The starting design is a 75-residue minibinder that lies against a LysR family transcriptional regulator from Pseudomonadota. All structures are models, and computation, not experiment, decides whether an edit strengthens, weakens or maintains binding.

Target sequence: MENDPRLSLRLHFDSLTFGRGKADLLQAIAEEGSISAAGRRLGMSYRRAWALVEEMNRHFRAPLVESARGGAGGGGAGLTDLGRAVLGEYRALESLVRGAPQLAALRDMLARK

Starting design: SSIDLGDGTRIEISFGDDPDDDWEDVDEENFSPLERFFSRLFGRVAKIIPDEELRGKIEDAMYSLYTEIKRELNQ

Predicted structure:
Amino acid sequence: MENDPRLSLRLHFDSLTFGRGKADLLQAIAEEGSISAAGRRLGMSYRRAWALVEEMNRHFRAPLVESARGGAGGGGAGLTDLGRAVLGEYRALESLVRGAPQLAALRDMLARK
Amino acid sequence: SSIDLGDGTRIEISFGDDPDDDWEDVDEENFSPLERFFSRLFGRVAKIIPDEELRGKIEDAMYSLYTEIKRELNQ
């Protein structure tokens, strides 16, 4: 249960879908310090990664990703306080679902392969 | 299937599926003229600069410029 990579939690907020893919992108940006590097790590084009960032920044009350001024390499990106909070809440919810004892009980009742 | 919480919020939980359908196409109909310009520009950079290291530096610099222009225009 703890290491079930197949869990997909998607949250549908009016016109925004927020799931593991967007959470992974935010996390990659935080870890890489760059939308470009995050996109490469996740196997997507820069244009797509940038467009996903713009979608998120548009739907939340403040941007989740901002330009990192004065950084090494002449620019980059990072999470805002709101971006870190959104990612944290999503990961907490994902963890809550993944750790639910009801889920483990149901899996134990399934036919074995 | 999804769980409807009211107010337009729905929760969908699945197992064993492809993990990332929320990477689907961003709706560009709502892009501002500035966003459309930079979207096209990023697409062209990807085609003309094959070196990943150089391309990444250019993309990072362009993002910095883009965010500066947005701020000057008061978004």

The binder's strand pairs with the target backbone between R6 and D14, and an acidic loop then crosses target G21 and R48. Two helices surround target W50, the second also reaching target S36 and S67. This design is the current lead at the outset.

## Mutant 1: D60N and Y63R

In the second helix, D60 hydrogen-bonds to target S34, while Y63 nestles among target I35, W50, S67 and A77. The edits are predicted to impair binding severely, and no reliable pose emerges. Burying arginine's charge may be costly, though D60N could contribute.

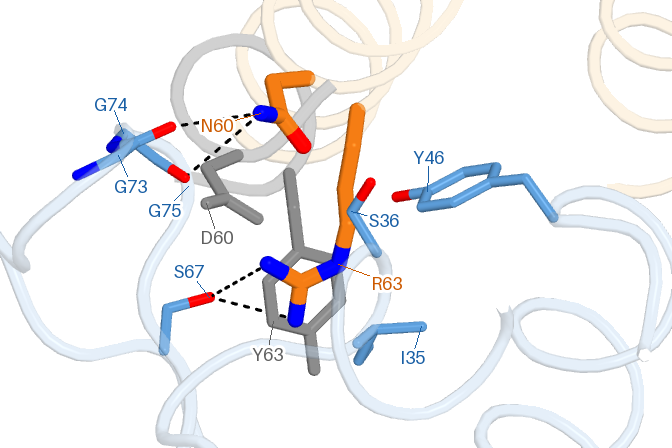
Y63R and D60N near target I35, S36, Y46 and S67, with old side chains gray, new ones orange and target residues blue. Here and below, any dashes link polar atoms that lie close in one sampled model; only those that persist from model to model count as bonds in the text.

## Mutant 2: D7E and P19V

In the binder's loops, D7 has no steady partner and P19 rests on target R20. Predicted binding is essentially unchanged, and neither edit is kept. Both replacements merely graze the target, suggesting peripheral positions.

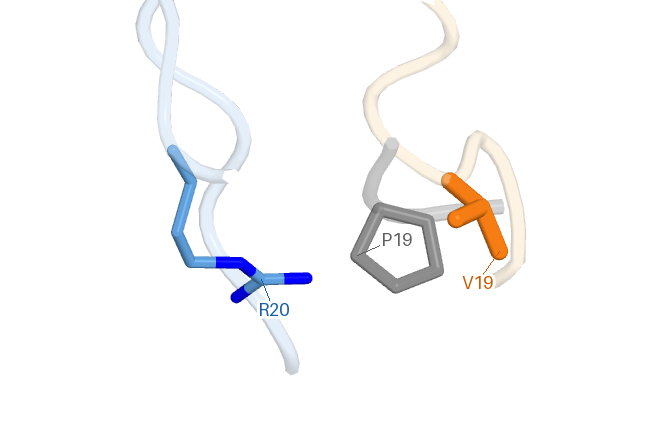
P19V beside target R20.

## Mutant 3: E12F and E59Q

Strand residue E12 hydrogen-bonds to target H12, and second-helix E59 to target S36. Replacing them is predicted to impair binding. The strand stays paired and Q59 still meets target Y46, but both hydrogen bonds disappear, a plausible cause.

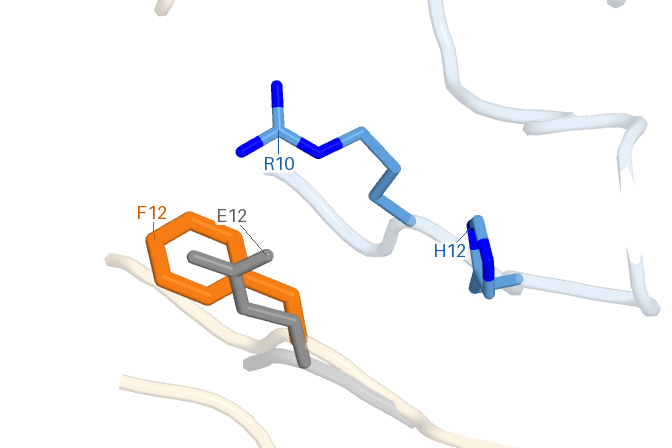
E12F with target R10 and H12.

## Mutant 4: G8W and Y66Q

Loop residue G8 bonds to the backbone of target D14; second-helix Y66 contacts target W50 and hydrogen-bonds to target E54. Impaired binding is predicted. W8 leans on target F13 and Q66 bonds to target W50, apparently too little to replace the D14 and E54 links.

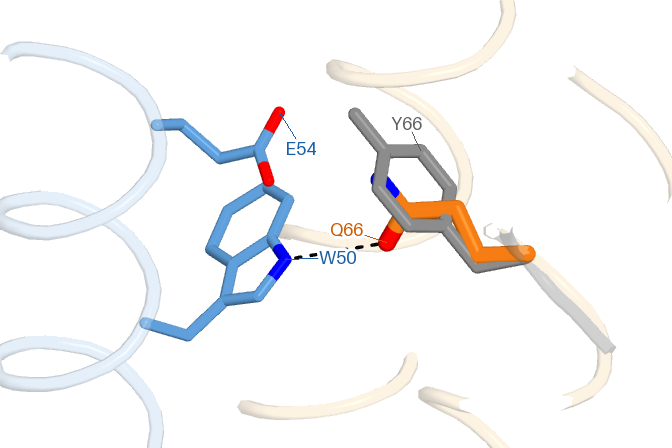
Y66Q with target W50 and E54.

## Mutant 5: D22N and E35I

Loop residue D22 hydrogen-bonds to the target backbone at G19 and K22, while first-helix E35 sits near the like-charged target E54. This pair is predicted to impair binding. I35 reaches target W50, but binder F31 leaves it and N22 loses the backbone bonds, probably outweighing any relief of repulsion.

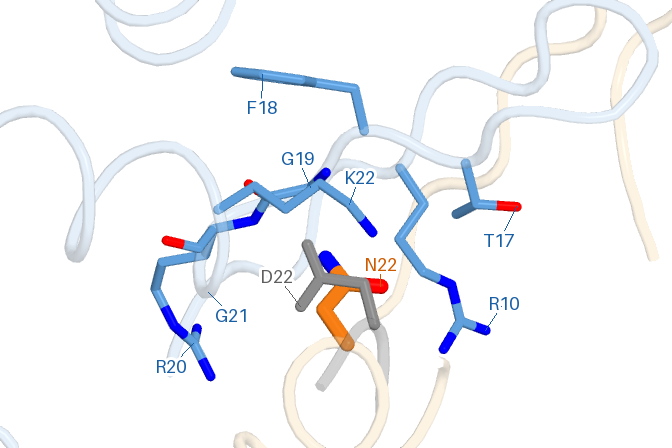
D22N near target R10 and T17 through K22.

## Mutant 6: D22L and F38I

D22 holds the target backbone, and first-helix F38 lies against target W50. The mutant is predicted to bind less well. I38 keeps that contact, whereas L22 simply rests on target G21. Leucine's side chain cannot hydrogen-bond, which may loosen the loop.

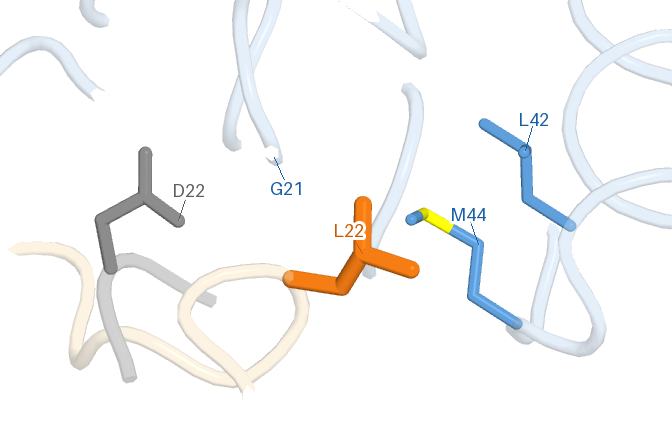
D22L near target G21, L42 and M44, with the old binder overlaid on the new pose.

## Mutant 7: P19M and D22Y

Both loop residues touch the target between G19 and K22. Predicted binding holds about level, and the current lead stays. M19 meets target R6, while Y22 contacts target G21 and L42 and hydrogen-bonds to target D24 and R48. These interactions may compensate for those of the aspartate.

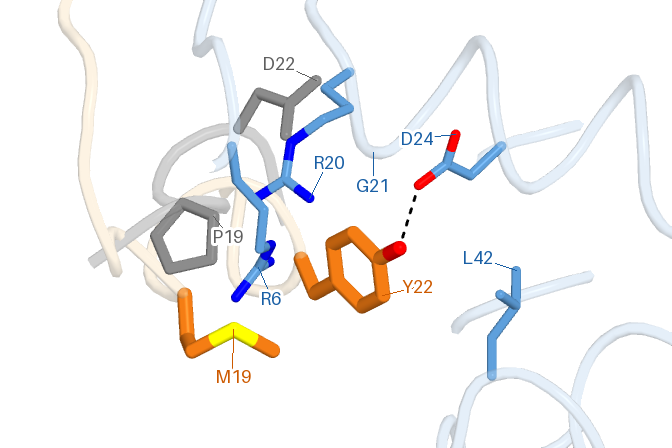
D22Y and P19M near target R6, R20, G21, D24 and L42, with the old binder overlaid on the new pose.

## Mutant 8: F15I and E59R

Strand residue F15 sits against target L7 and L103; E59 engages target S36 and Y46. A large loss of binding is predicted, with no dependable pose. Reduced hydrophobic bulk, charge reversal or both could be responsible.

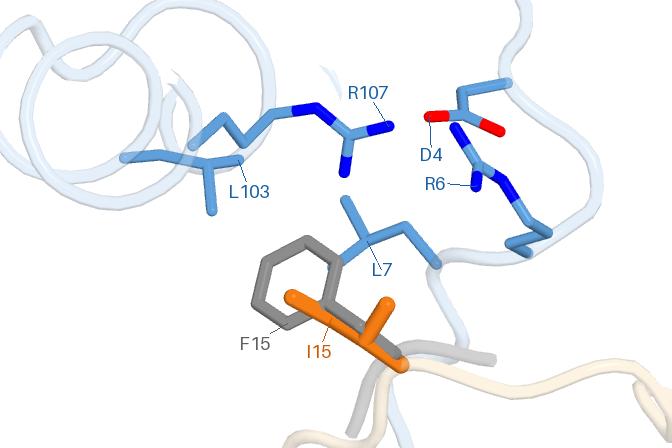
F15I among target D4, R6, L7, L103 and R107.

## Mutant 9: E52D and S64V

On the second helix, E52 touches target R40 and S64 hydrogen-bonds to target S67. The edits are predicted to improve binding, and this mutant becomes the current lead. D52 retains its partner, while binder V64, K57 and D60 gain contacts with target G75, G73 and G76, respectively. A closer fit to this glycine-rich loop may explain the gain.

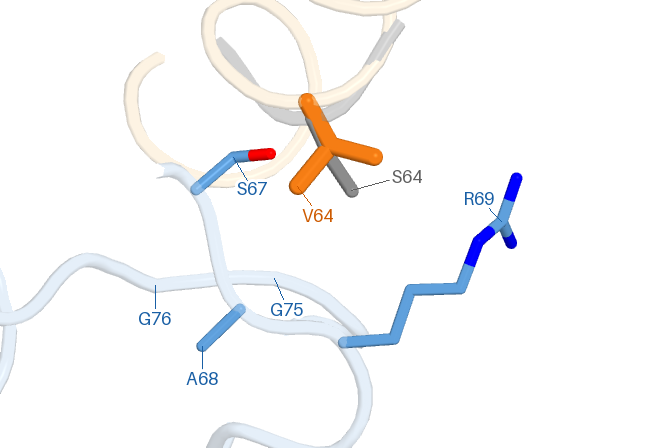
S64V near target S67, A68, R69, G75 and G76.

## Mutant 10: E12M and E35W

In the current lead, E12 forms a salt bridge with target R10 and bonds to target H12; E35 still faces target E54. The changes are predicted to impair binding. M12 keeps only backbone pairing, and W35 covers target W50 as binder F31, S39 and F42 lose it. Lost polar contacts and crowding are both plausible causes.

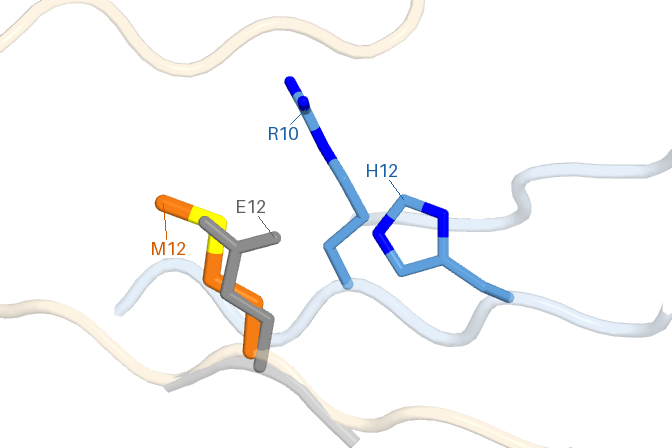
E12M with target R10 and H12.

## Mutant 11: E35Q and Y63W

E35 neighbours target E54, and Y63 occupies the patch around target I35. Binding is predicted to stay similar, so neither edit is adopted. Q35 hydrogen-bonds to target E54 and W63 reaches further, but binder K57, D60 and T67 lose contacts, perhaps cancelling the gains.

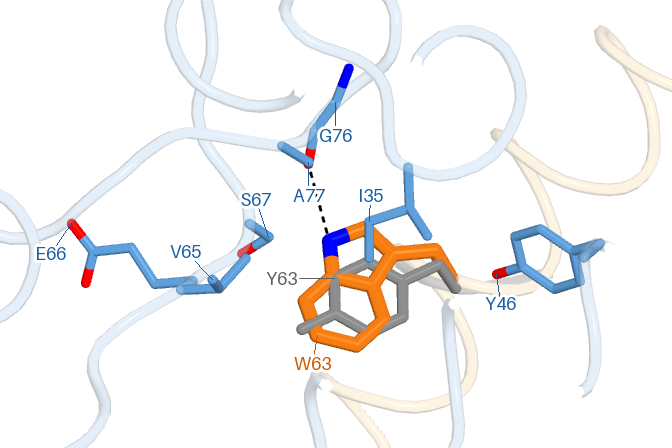
Y63W among target I35, Y46, V65, E66, S67, G76 and A77.

## Mutant 12: E12Q and Y63M

E12 pairs with target R10, while Y63 spans target I35, W50, S67 and A77. Predicted binding falls sharply. Q12 keeps its hydrogen bonds but loses the salt bridge, and M63 reaches only target I35 and W50. The charge, the ring or both probably matter.

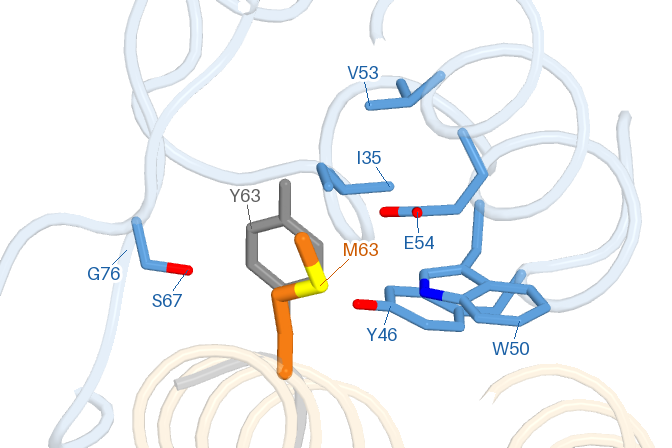
Y63M near target I35, Y46, W50 and S67.

## Mutant 13: W23Y and D60L

Loop residue W23 lies on target R48 and L52, and D60 bonds to target S34. Together the edits are predicted to impair binding. Y23 shifts to target G21 and M44, and L60 gives up the hydrogen bond; either change could underlie the decline.

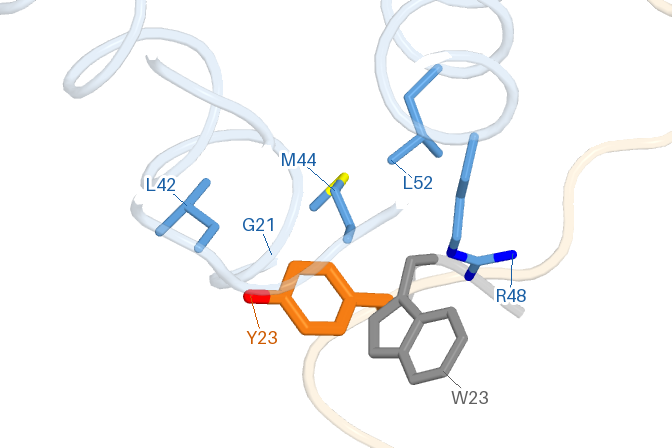
W23Y among target G21, L42, M44, R48 and L52.

## Mutant 14: F31A and S39K

Loop residue F31 and first-helix S39 both touch target W50, and S39 hydrogen-bonds to target R47. Weaker binding is predicted. A31 no longer reaches the tryptophan, K39 packs without the bond, and binder E28 loses its salt bridge to target R47. Lysine may be poorly suited beside that arginine.

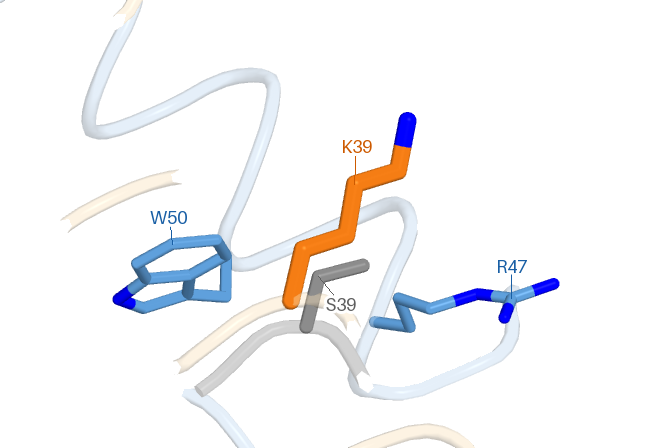
S39K with target R47 and W50.

## Mutant 15: W23E and E59N

W23 covers target R48 and L52, while E59 hydrogen-bonds to target S36. These edits are predicted to impair binding. E23 makes only glancing contact, and N59 keeps target Y46 but releases target S36. Lost hydrophobic packing and shorter reach are likely contributors.

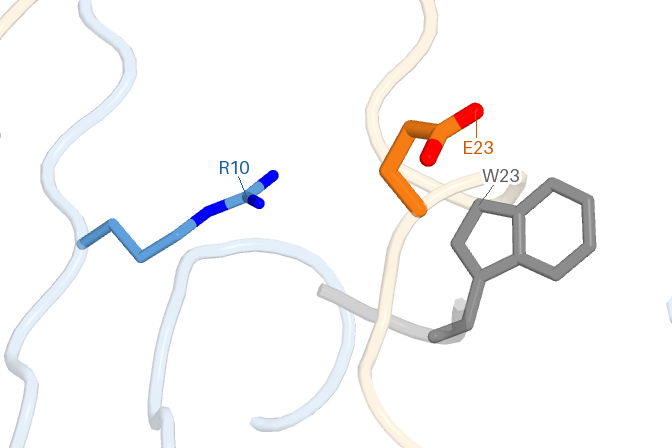
W23E near target R10, with the old binder overlaid on the new pose.

## Mutant 16: G8V and F38R

G8 now only brushes target H12 through D14, and F38 rests on target W50. The pair is predicted to impair binding greatly, leaving no trustworthy pose. Valine may strain a turn suited to glycine, or arginine may disrupt the aromatic cluster.

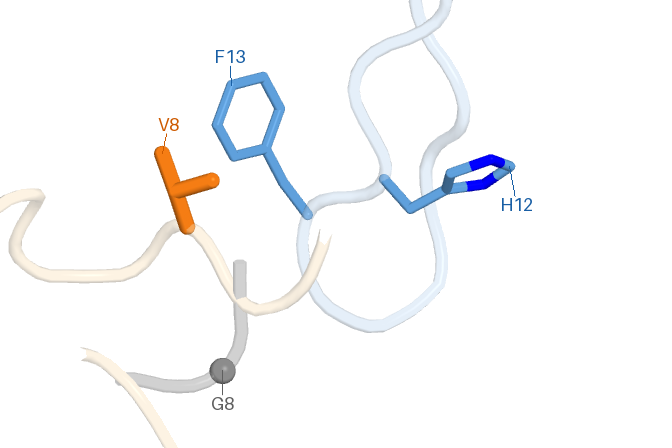
G8V near target H12 and F13, with the mutant overlaid on the earlier pose.

## Mutant 17: W23L and E35Q

W23 contacts target R48 and L52, and E35 remains close to target E54. Binding is predicted to improve, making this the current lead. L23 fits against target G21, K22 and L52 and keeps the backbone bond to target R48, while Q35 replaces repulsion with a hydrogen bond. Both may help, although E35Q brings no net gain alongside Y63W.

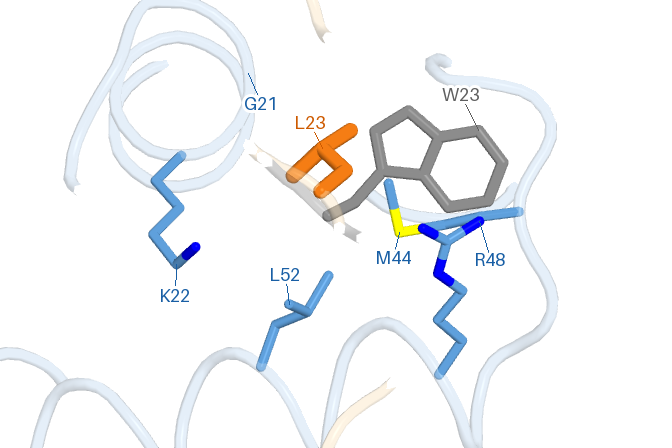
W23L among target G21, K22, M44, R48 and L52.

## Mutant 18: F31W and D52E

F31 now touches target W50 and A51, and D52 touches target R40. Predicted binding is about the same, and the edits are not kept. W31 has the same partners, and E52 adds a salt bridge to target R40, which apparently contributes little.

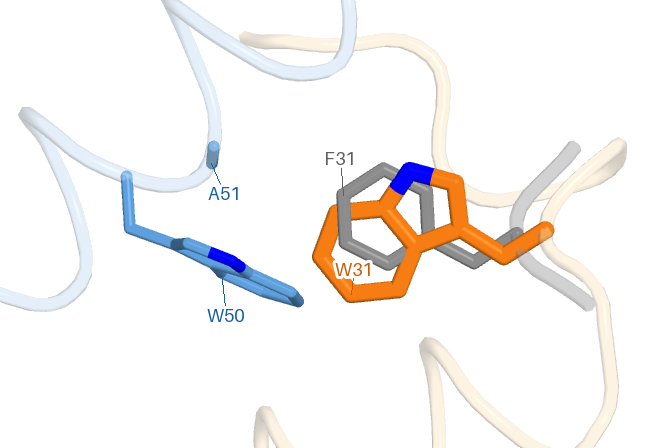
F31W with target W50 and A51.

## What the target favors

The best design carries W23L, E35Q, E52D and S64V. It is predicted to bind far better than the start, with a confidently modelled interface.

Final design: SSIDLGDGTRIEISFGDDPDDDLEDVDEENFSPLQRFFSRLFGRVAKIIPDDELRGKIEDAMYVLYTEIKRELNQ

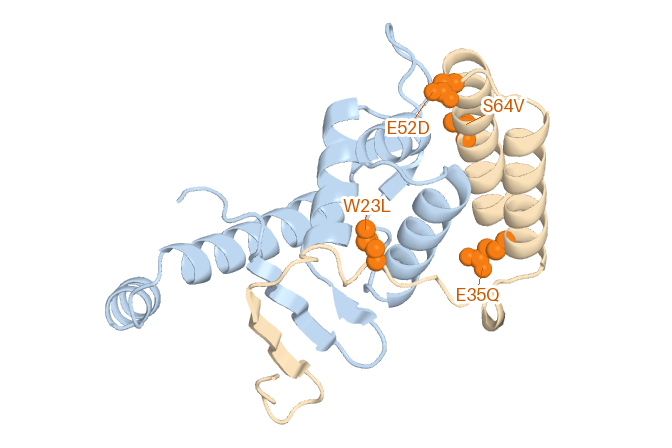
The final complex, with the target pale blue, the binder pale orange and side chains differing from the start as orange spheres.

Because the edits come in pairs, individual preferences are inferences. The predictions favor a paired binder strand with acidic E12 facing target R10 and H12, and hydrophobic I11, I13 and F15 alongside. In the loop they favor hydrogen bonding at position 22, from aspartate or possibly tyrosine, and a compact hydrophobic leucine at 23.

Around target W50, the models favor the binder's aromatic F31, F38, F42, Y63 and Y66, with tryptophan apparently tolerated at 31 and 63. Neutral, polar Q35 suits target E54, while E59 and D60 supply hydrogen bonds to target S36 and S34. Valine appears to suit binder position 64, and either acid serves at 52.

The predictions disfavor designs that put positive charge at binder positions 38, 39, 59 or 63, add bulk at 8, place large hydrophobic groups at 35, or remove the carboxylates at 12, 59 and 60.